The target is a THAP-type domain-containing protein from Mytilus galloprovincialis.

Target sequence: MPKTCCAVGCQNHNMMLKSLSFHKFPKDQERFNLWLTALKRDRPDGTPWIPTKNSVVCNAHFISGKPSSDQTHPDYVPTLFNYNTNVSSKKQQQQKTSEAC

Starting nanobody binder, numbered sequentially along the chain: DVQLVESGGGSVQAGGSLRLSCAASGKILDSDVMGWFRQAPGKEREGVAAGIHLFNYTYYADSVKGRFTVSLDNAENTVYLQMNSLKPEDTALYYCAAILDGDDRYFSAKDVNYWGQGTQVTVSS

Every structure and binding outcome here is computed, and none has been measured.

What happens to target engagement when binder Leu54 changes to Trp, Phe55 to Tyr, Asn56 to His and Gly102 to His?

Prediction: Probably stronger engagement, making this candidate the parent sequence, on which further replacements are built. In CDR2, the larger Trp54 reaches target Lys27 as well as Lys53. Tyr55 stays against target Phe25 and Phe32, adds Pro26 and hydrogen-bonds to the Thr52 backbone, while His56 forms a backbone hydrogen bond with target Gln29. Together these may outweigh binder Asp101's lost salt bridge to target Lys53.

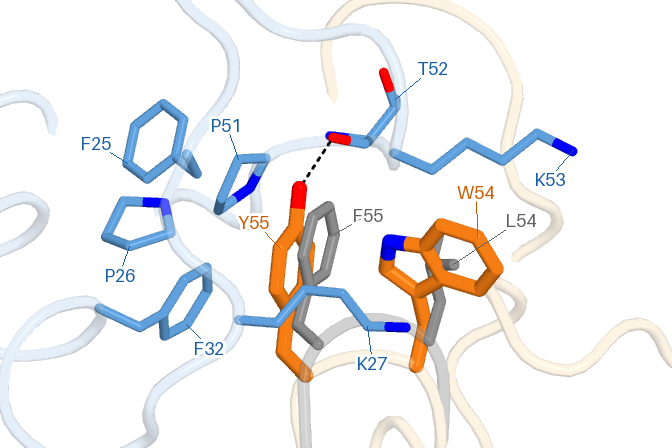
Phe55 to Tyr and Leu54 to Trp near target Phe25, Lys27, Phe32 and Lys53, with old side chains gray, new ones orange and target residues blue. These views use one predicted model apiece and draw its polar contacts as dashes; a bond that most other predictions lack is treated as absent in the text.

Does Leu29 to Glu give the target a stronger partner than the parent sequence?

Prediction: No, a roughly equivalent one, so Leu29 stays. Neither side chain at this CDR1 position touches the target consistently, which probably leaves the new charge without a partner.

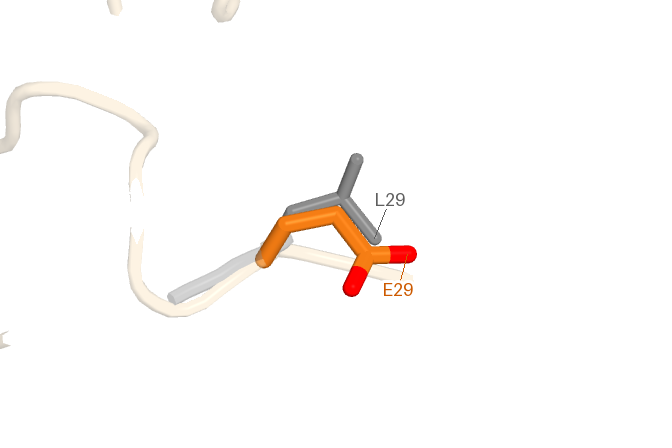
Leu29 to Glu, with no target residue close enough to draw.

Could Ser31 to Asp, Ile52 to Leu and Ser108 to Ala tighten the binder's hold?

Prediction: Yes, a tighter hold, and the parent sequence takes all three. Ser31 only rested against target Lys53; Asp31 also meets Thr52 and hydrogen-bonds to the Lys53 backbone, placing negative charge near a lysine. Leu52 has less contact with target Ile50 than its predecessor, and binder position 108 remains peripheral.

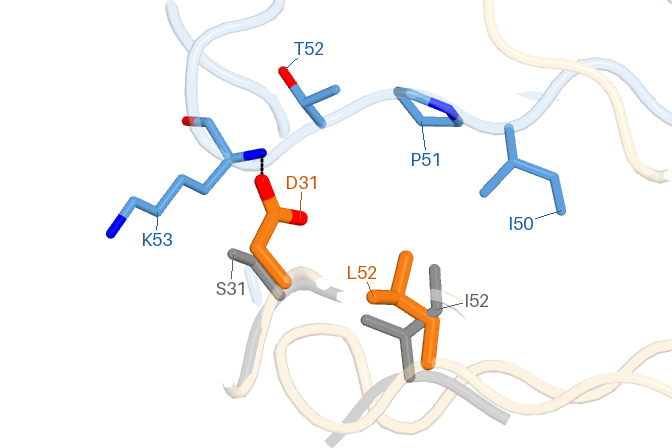
Ser31 to Asp and Ile52 to Leu beside target Ile50 through Lys53.

Do Val33 to Leu, Tyr55 to Arg, Asp104 to Tyr and Arg105 to Lys together raise affinity?

Prediction: No, affinity falls sharply, and the parent sequence stands. No reliable bound arrangement emerges, so explanations are tentative. Losing binder Asp104 removes the salt bridge to target Arg41, and Arg55 would bring charge to the nonpolar patch around target Phe25 and Phe32.

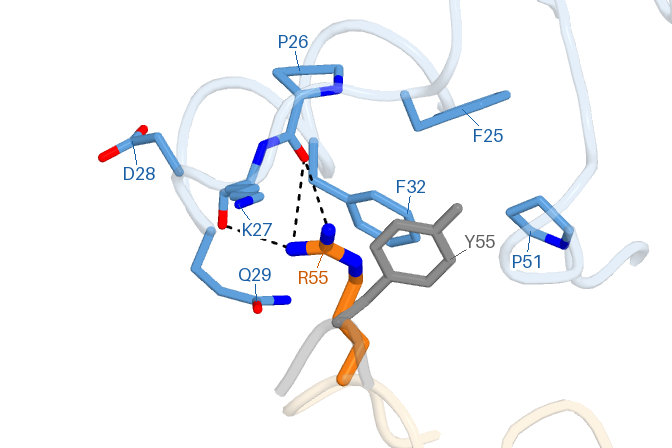
Tyr55 to Arg near target Phe25, Pro26 and Phe32.

Is combining Tyr55 to His, Tyr59 to Leu, Asp101 to Pro and Arg105 to Asp neutral for binding?

Prediction: No, it is highly detrimental and is discarded. Binder His55 turns toward the backbone of target Pro26 and Lys27, leaving Phe25, Pro51 and Thr52. Leu59 only grazes target Pro48, where tyrosine sat firmly. Asp105 keeps the backbone pairing with target Ile50 but loses Pro51 and Thr52. No single replacement can be blamed.

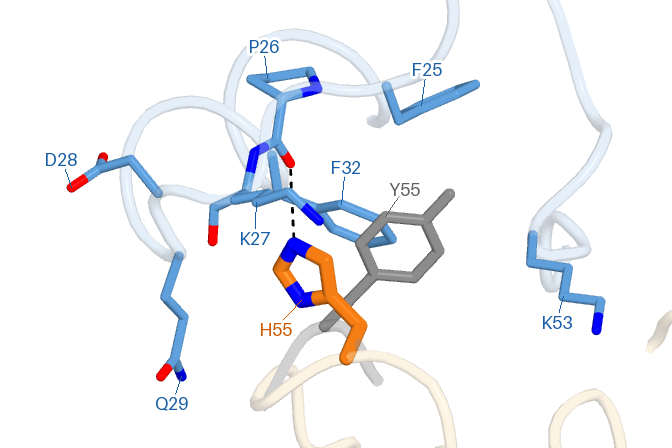
Tyr55 to His near target Phe25, Pro26, Lys27 and Phe32.

Up, down or flat: where does binding go with Asp31 to Tyr, Tyr57 to Trp and Lys110 to Asp?

Prediction: Down, so none is kept. Binder Tyr31 lacks aspartate's hydrogen bond to the target Lys53 backbone, and the bulkier Trp57 retains target Phe32 and Ile50 but loses Leu36. Asp110 removes a positive charge near target Arg43, but apparently cannot compensate.

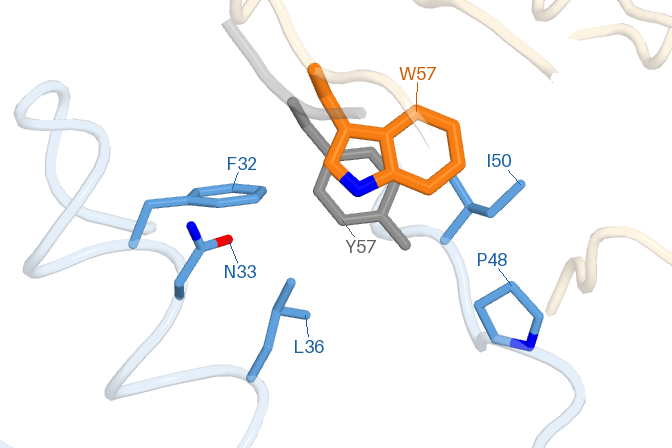
Tyr57 to Trp near target Phe32, Leu36 and Ile50.

How does engagement respond to Tyr57 to Thr, Tyr59 to Ser, Asp104 to Glu and Tyr106 to Leu?

Prediction: Probably far weaker engagement, leaving the parent sequence in place. The complex cannot be modelled with confidence. In the parent, these tyrosines cover target Phe32, Leu36, Pro48 and Trp49, and smaller side chains plausibly leave too much of that surface bare.

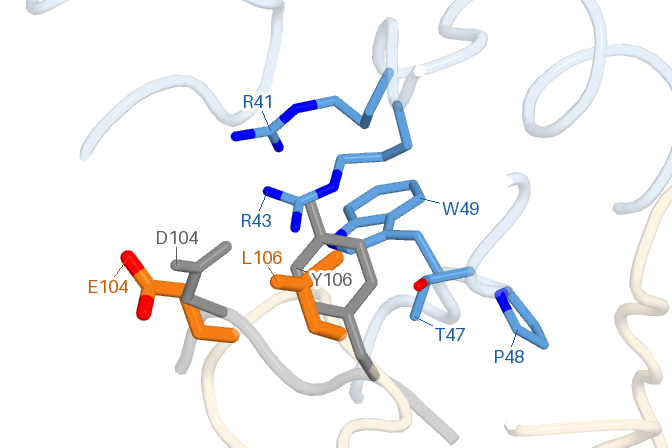
Tyr106 to Leu and Asp104 to Glu near target Arg41, Arg43 and Trp49.

Would the target find a stronger partner with Tyr55 to Phe, Tyr57 to Gln, Asp104 to Glu and Phe107 to Tyr?

Prediction: No, a weaker one, which is set aside. Binder Phe55 lacks the hydrogen bond to target Thr52, and polar Gln57 leaves target Leu36 and Ile50 for Lys27 and Gln29. Glu104 still pairs with target Arg41 and Tyr107 with Pro48, so the CDR2 replacements are the likelier cause.

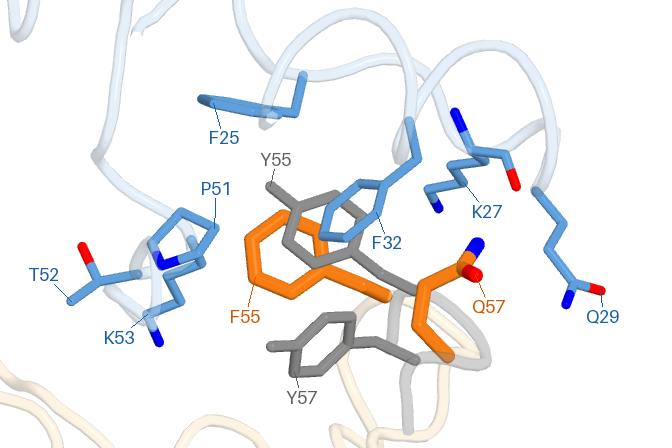
Tyr55 to Phe and Tyr57 to Gln near target Gln29, Phe32 and Thr52.

Might Asp31 to Gln, Leu52 to Tyr, Arg105 to Leu and Tyr106 to Phe hold the target more tightly?

Prediction: No, much more loosely, and the parent sequence remains. The binder's placement is too uncertain to show new contacts. Phe106 lacks the hydroxyl that probably bonds to the target Arg41 backbone, and Tyr52 might crowd target Ile50.

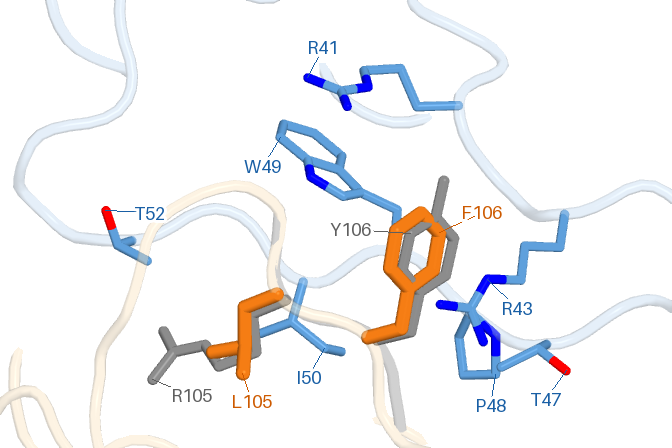
Tyr106 to Phe and Arg105 to Leu near target Arg41, Trp49 and Ile50.

Is there an affinity gain from Tyr59 to Pro, Asp104 to Phe, Arg105 to Asp and Tyr106 to Ile?

Prediction: No, a large loss, so these are dropped. No dependable complex is obtained. The replaced CDR3 stretch ordinarily supplies the salt bridge to target Arg41 and lies across target Arg43 and Trp49; Phe104 cannot pair charges, and Ile106 offers no flat ring.

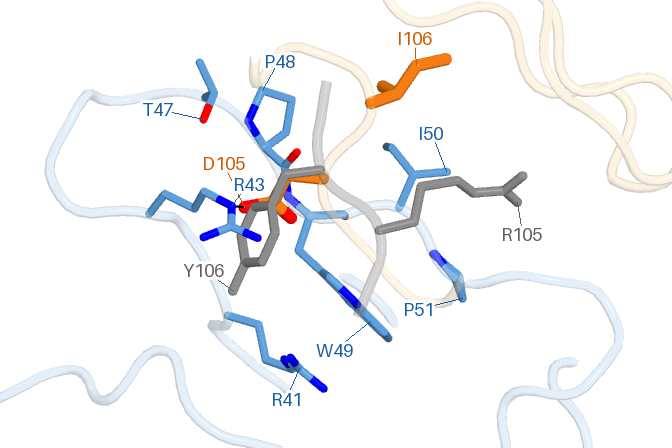
Arg105 to Asp and Tyr106 to Ile near target Arg43, Trp49 and Ile50.

Is binding indifferent to Asp31 to Thr, Tyr59 to Pro, Asp101 to Ser and Arg105 to Asn?

Prediction: No, it suffers greatly, and the parent sequence is retained. Again the bound position is unresolved. Binder Asp31, Asp101 and Arg105 all bordered target Thr52, and proline, lacking a backbone NH, could distort the binder strand facing target Pro48.

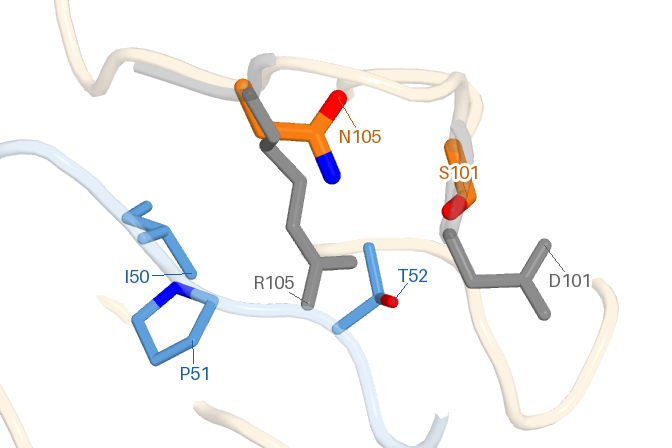
Arg105 to Asn and Asp101 to Ser near target Ile50, Pro51 and Thr52.

Does His102 to Gly send binding up, down or leave it flat?

Prediction: Far down, so His102 stays. Both residues only brush target Thr52, so direct contacts do not explain this. Binder Tyr55, however, loses target Pro26, Pro51 and Thr52. Glycine's flexibility may unsettle CDR3 and its neighbouring loops.

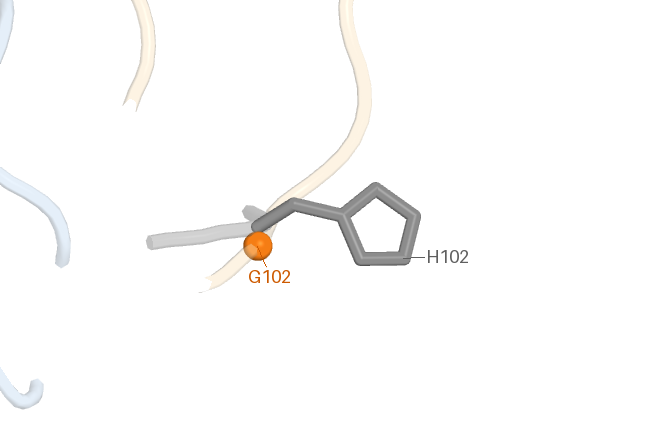
His102 to Gly, with no target residue near enough to show.

What does Tyr55 to His alone do to engagement?

Prediction: Probably weakens it, and tyrosine is kept. Binder His55 hydrogen-bonds to the backbone of target Pro26 and Lys27 and still touches Phe32, but gives up Phe25, Pro51, Thr52 and Lys53. The smaller, more polar ring seems unable to span both target loops.

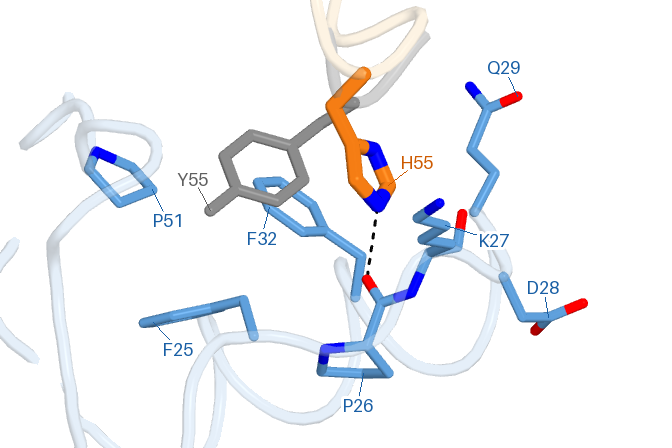
Tyr55 to His beside target Phe25, Lys27, Phe32 and Pro51.

Do Leu52 to Ile, Tyr55 to Lys, Tyr57 to Met and Tyr106 to Asn make a stronger partner?

Prediction: No, a much weaker one, which goes no further. Binder Lys55 keeps only Phe32 of tyrosine's target contacts, and Met57 loses target Leu36 and Ile50. Asn106 hydrogen-bonds to target Arg43, Thr47 and Pro48, but polar contacts apparently cannot make up for the missing rings.

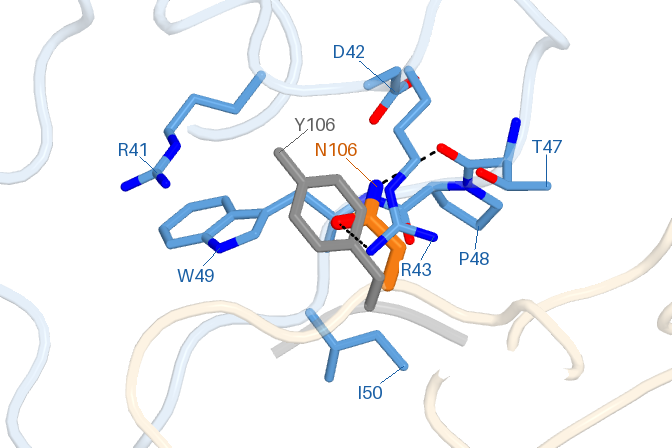
Tyr106 to Asn near target Arg43, Thr47, Pro48 and Trp49.

Could Asp101 to Pro alone tighten the hold?

Prediction: Yes, a tighter hold, and Pro101 joins the parent sequence. Both residues lie against target Thr52, so contacts do not explain the gain. Binder Asp101 had already lost its salt bridge, and proline may stiffen CDR3 while removing an unpaired charge.

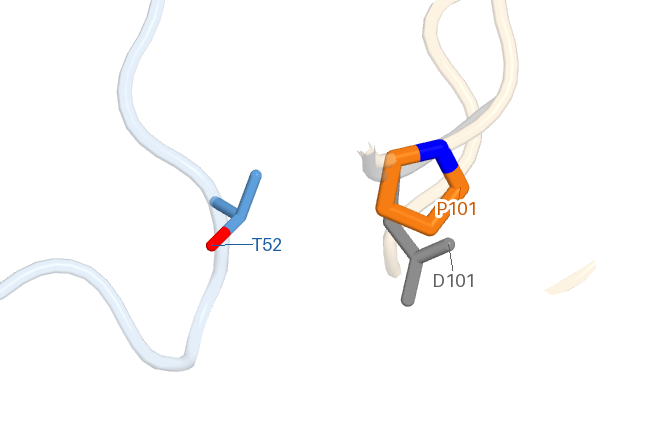
Asp101 to Pro beside target Thr52.

Does affinity improve with Trp54 to Leu, His56 to Ser, His102 to Pro and Ala109 to Val?

Prediction: No, it declines, and the parent sequence is unchanged. Binder Leu54 no longer reaches target Lys27, while Ser56 preserves the contacts with target Gln29. Pro102 and Val109 have little or no target contact. The lost tryptophan surface is one plausible cause.

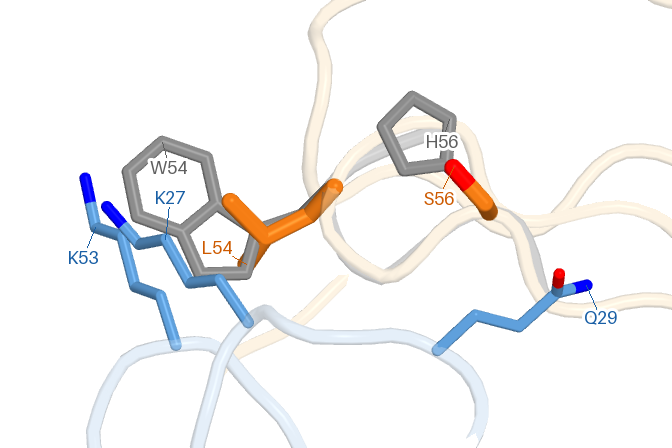
Trp54 to Leu and His56 to Ser near target Lys27, Gln29 and Lys53.

Are Asp31 to Asn, Tyr59 to Arg and Tyr106 to Phe neutral together?

Prediction: No, they are very detrimental and are not adopted. Binder Asn31 keeps aspartate's contacts, and Arg59 gains a salt bridge to target Asp42. However, Phe106 loses target Pro48 and the Arg41 backbone bond, and binder Tyr55 slips off target Pro51 and Thr52, which may cost more.

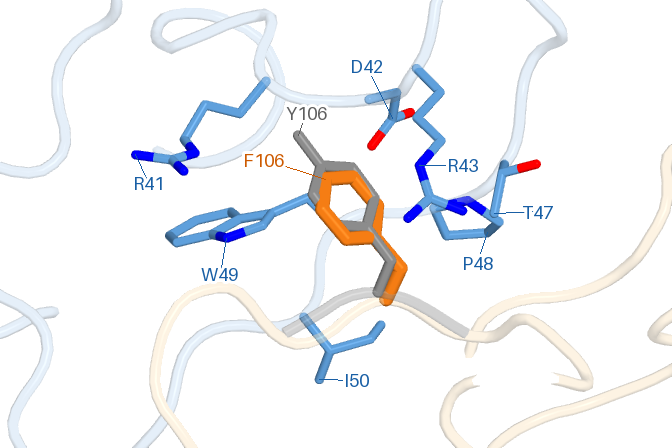
Tyr106 to Phe near target Arg41, Pro48 and Trp49.

With Asp31 to Ser, is binding up, down or flat?

Prediction: Down, so Asp31 remains. Binder Ser31 makes no lasting target contact, whereas aspartate touched target Thr52 and bonded to the Lys53 backbone. Binder Tyr55 also loses target Phe25 and Pro51, suggesting that Asp31 helps seat the wider interface.

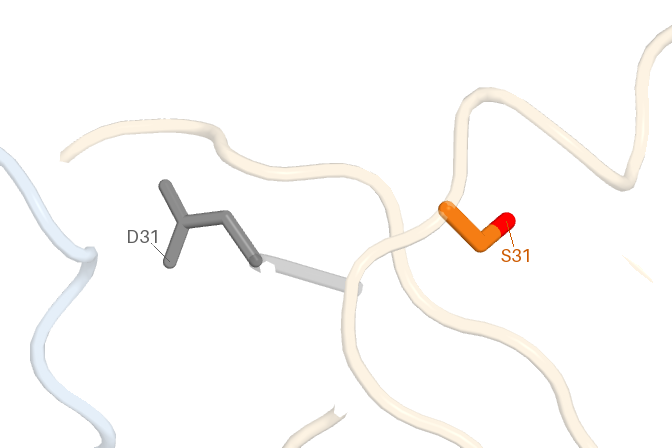
Asp31 to Ser, with the old binder laid onto the new pose and no target residue close enough to draw.

What follows for engagement from Val33 to Ala, Tyr55 to Gln and Ala108 to Tyr?

Prediction: Probably weaker engagement, so the parent sequence stands. Binder Ala33 still touches target Ile50, and Tyr108 gains target Arg43, Thr47 and a hydrogen bond to Asp45. Gln55 bonds to the target Lys27 backbone but retains only Phe32 of tyrosine's contacts, probably the greater effect.

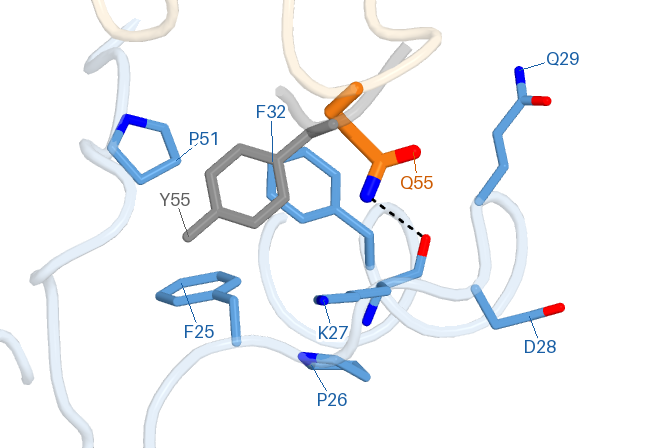
Tyr55 to Gln near target Phe25, Lys27, Phe32 and Pro51.

The best design is the Asp101 to Pro candidate, predicted to bind far better than the start, with a confidently modelled interface. It also carries Asp31, Leu52, Trp54, Tyr55, His56, His102 and Ala108.

Final sequence: DVQLVESGGGSVQAGGSLRLSCAASGKILDDDVMGWFRQAPGKEREGVAAGLHWYHYTYYADSVKGRFTVSLDNAENTVYLQMNSLKPEDTALYYCAAILPHDDRYFAAKDVNYWGQGTQVTVSS

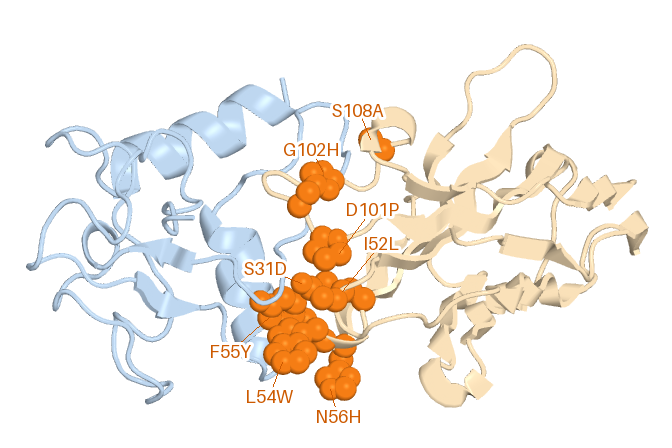
The final complex, target pale blue and binder pale orange, with side chains that differ from the start as orange spheres.

The predictions favor an aromatic CDR2: Tyr55 spanning target Phe25, Phe32, Pro51 and Thr52, Trp54 against target Lys27 and Lys53, Tyr57 on target Phe32, Leu36 and Ile50, and Tyr59 on target Pro48. They also favor binder Asp31 beside target Lys53, and Pro101 and His102, which may shape CDR3.

Further along CDR3, the favored design has acidic Asp104 facing target Arg41, Tyr106 across target Arg43 and Trp49, and Arg105 and Phe107 pairing their backbones with target Ile50 and Pro48. These were only replaced in combinations, so their individual importance is less certain.

The predictions argue against glycine at binder position 102, serine at 31, and trading the interface tyrosines for smaller or charged side chains, even when new polar contacts appear.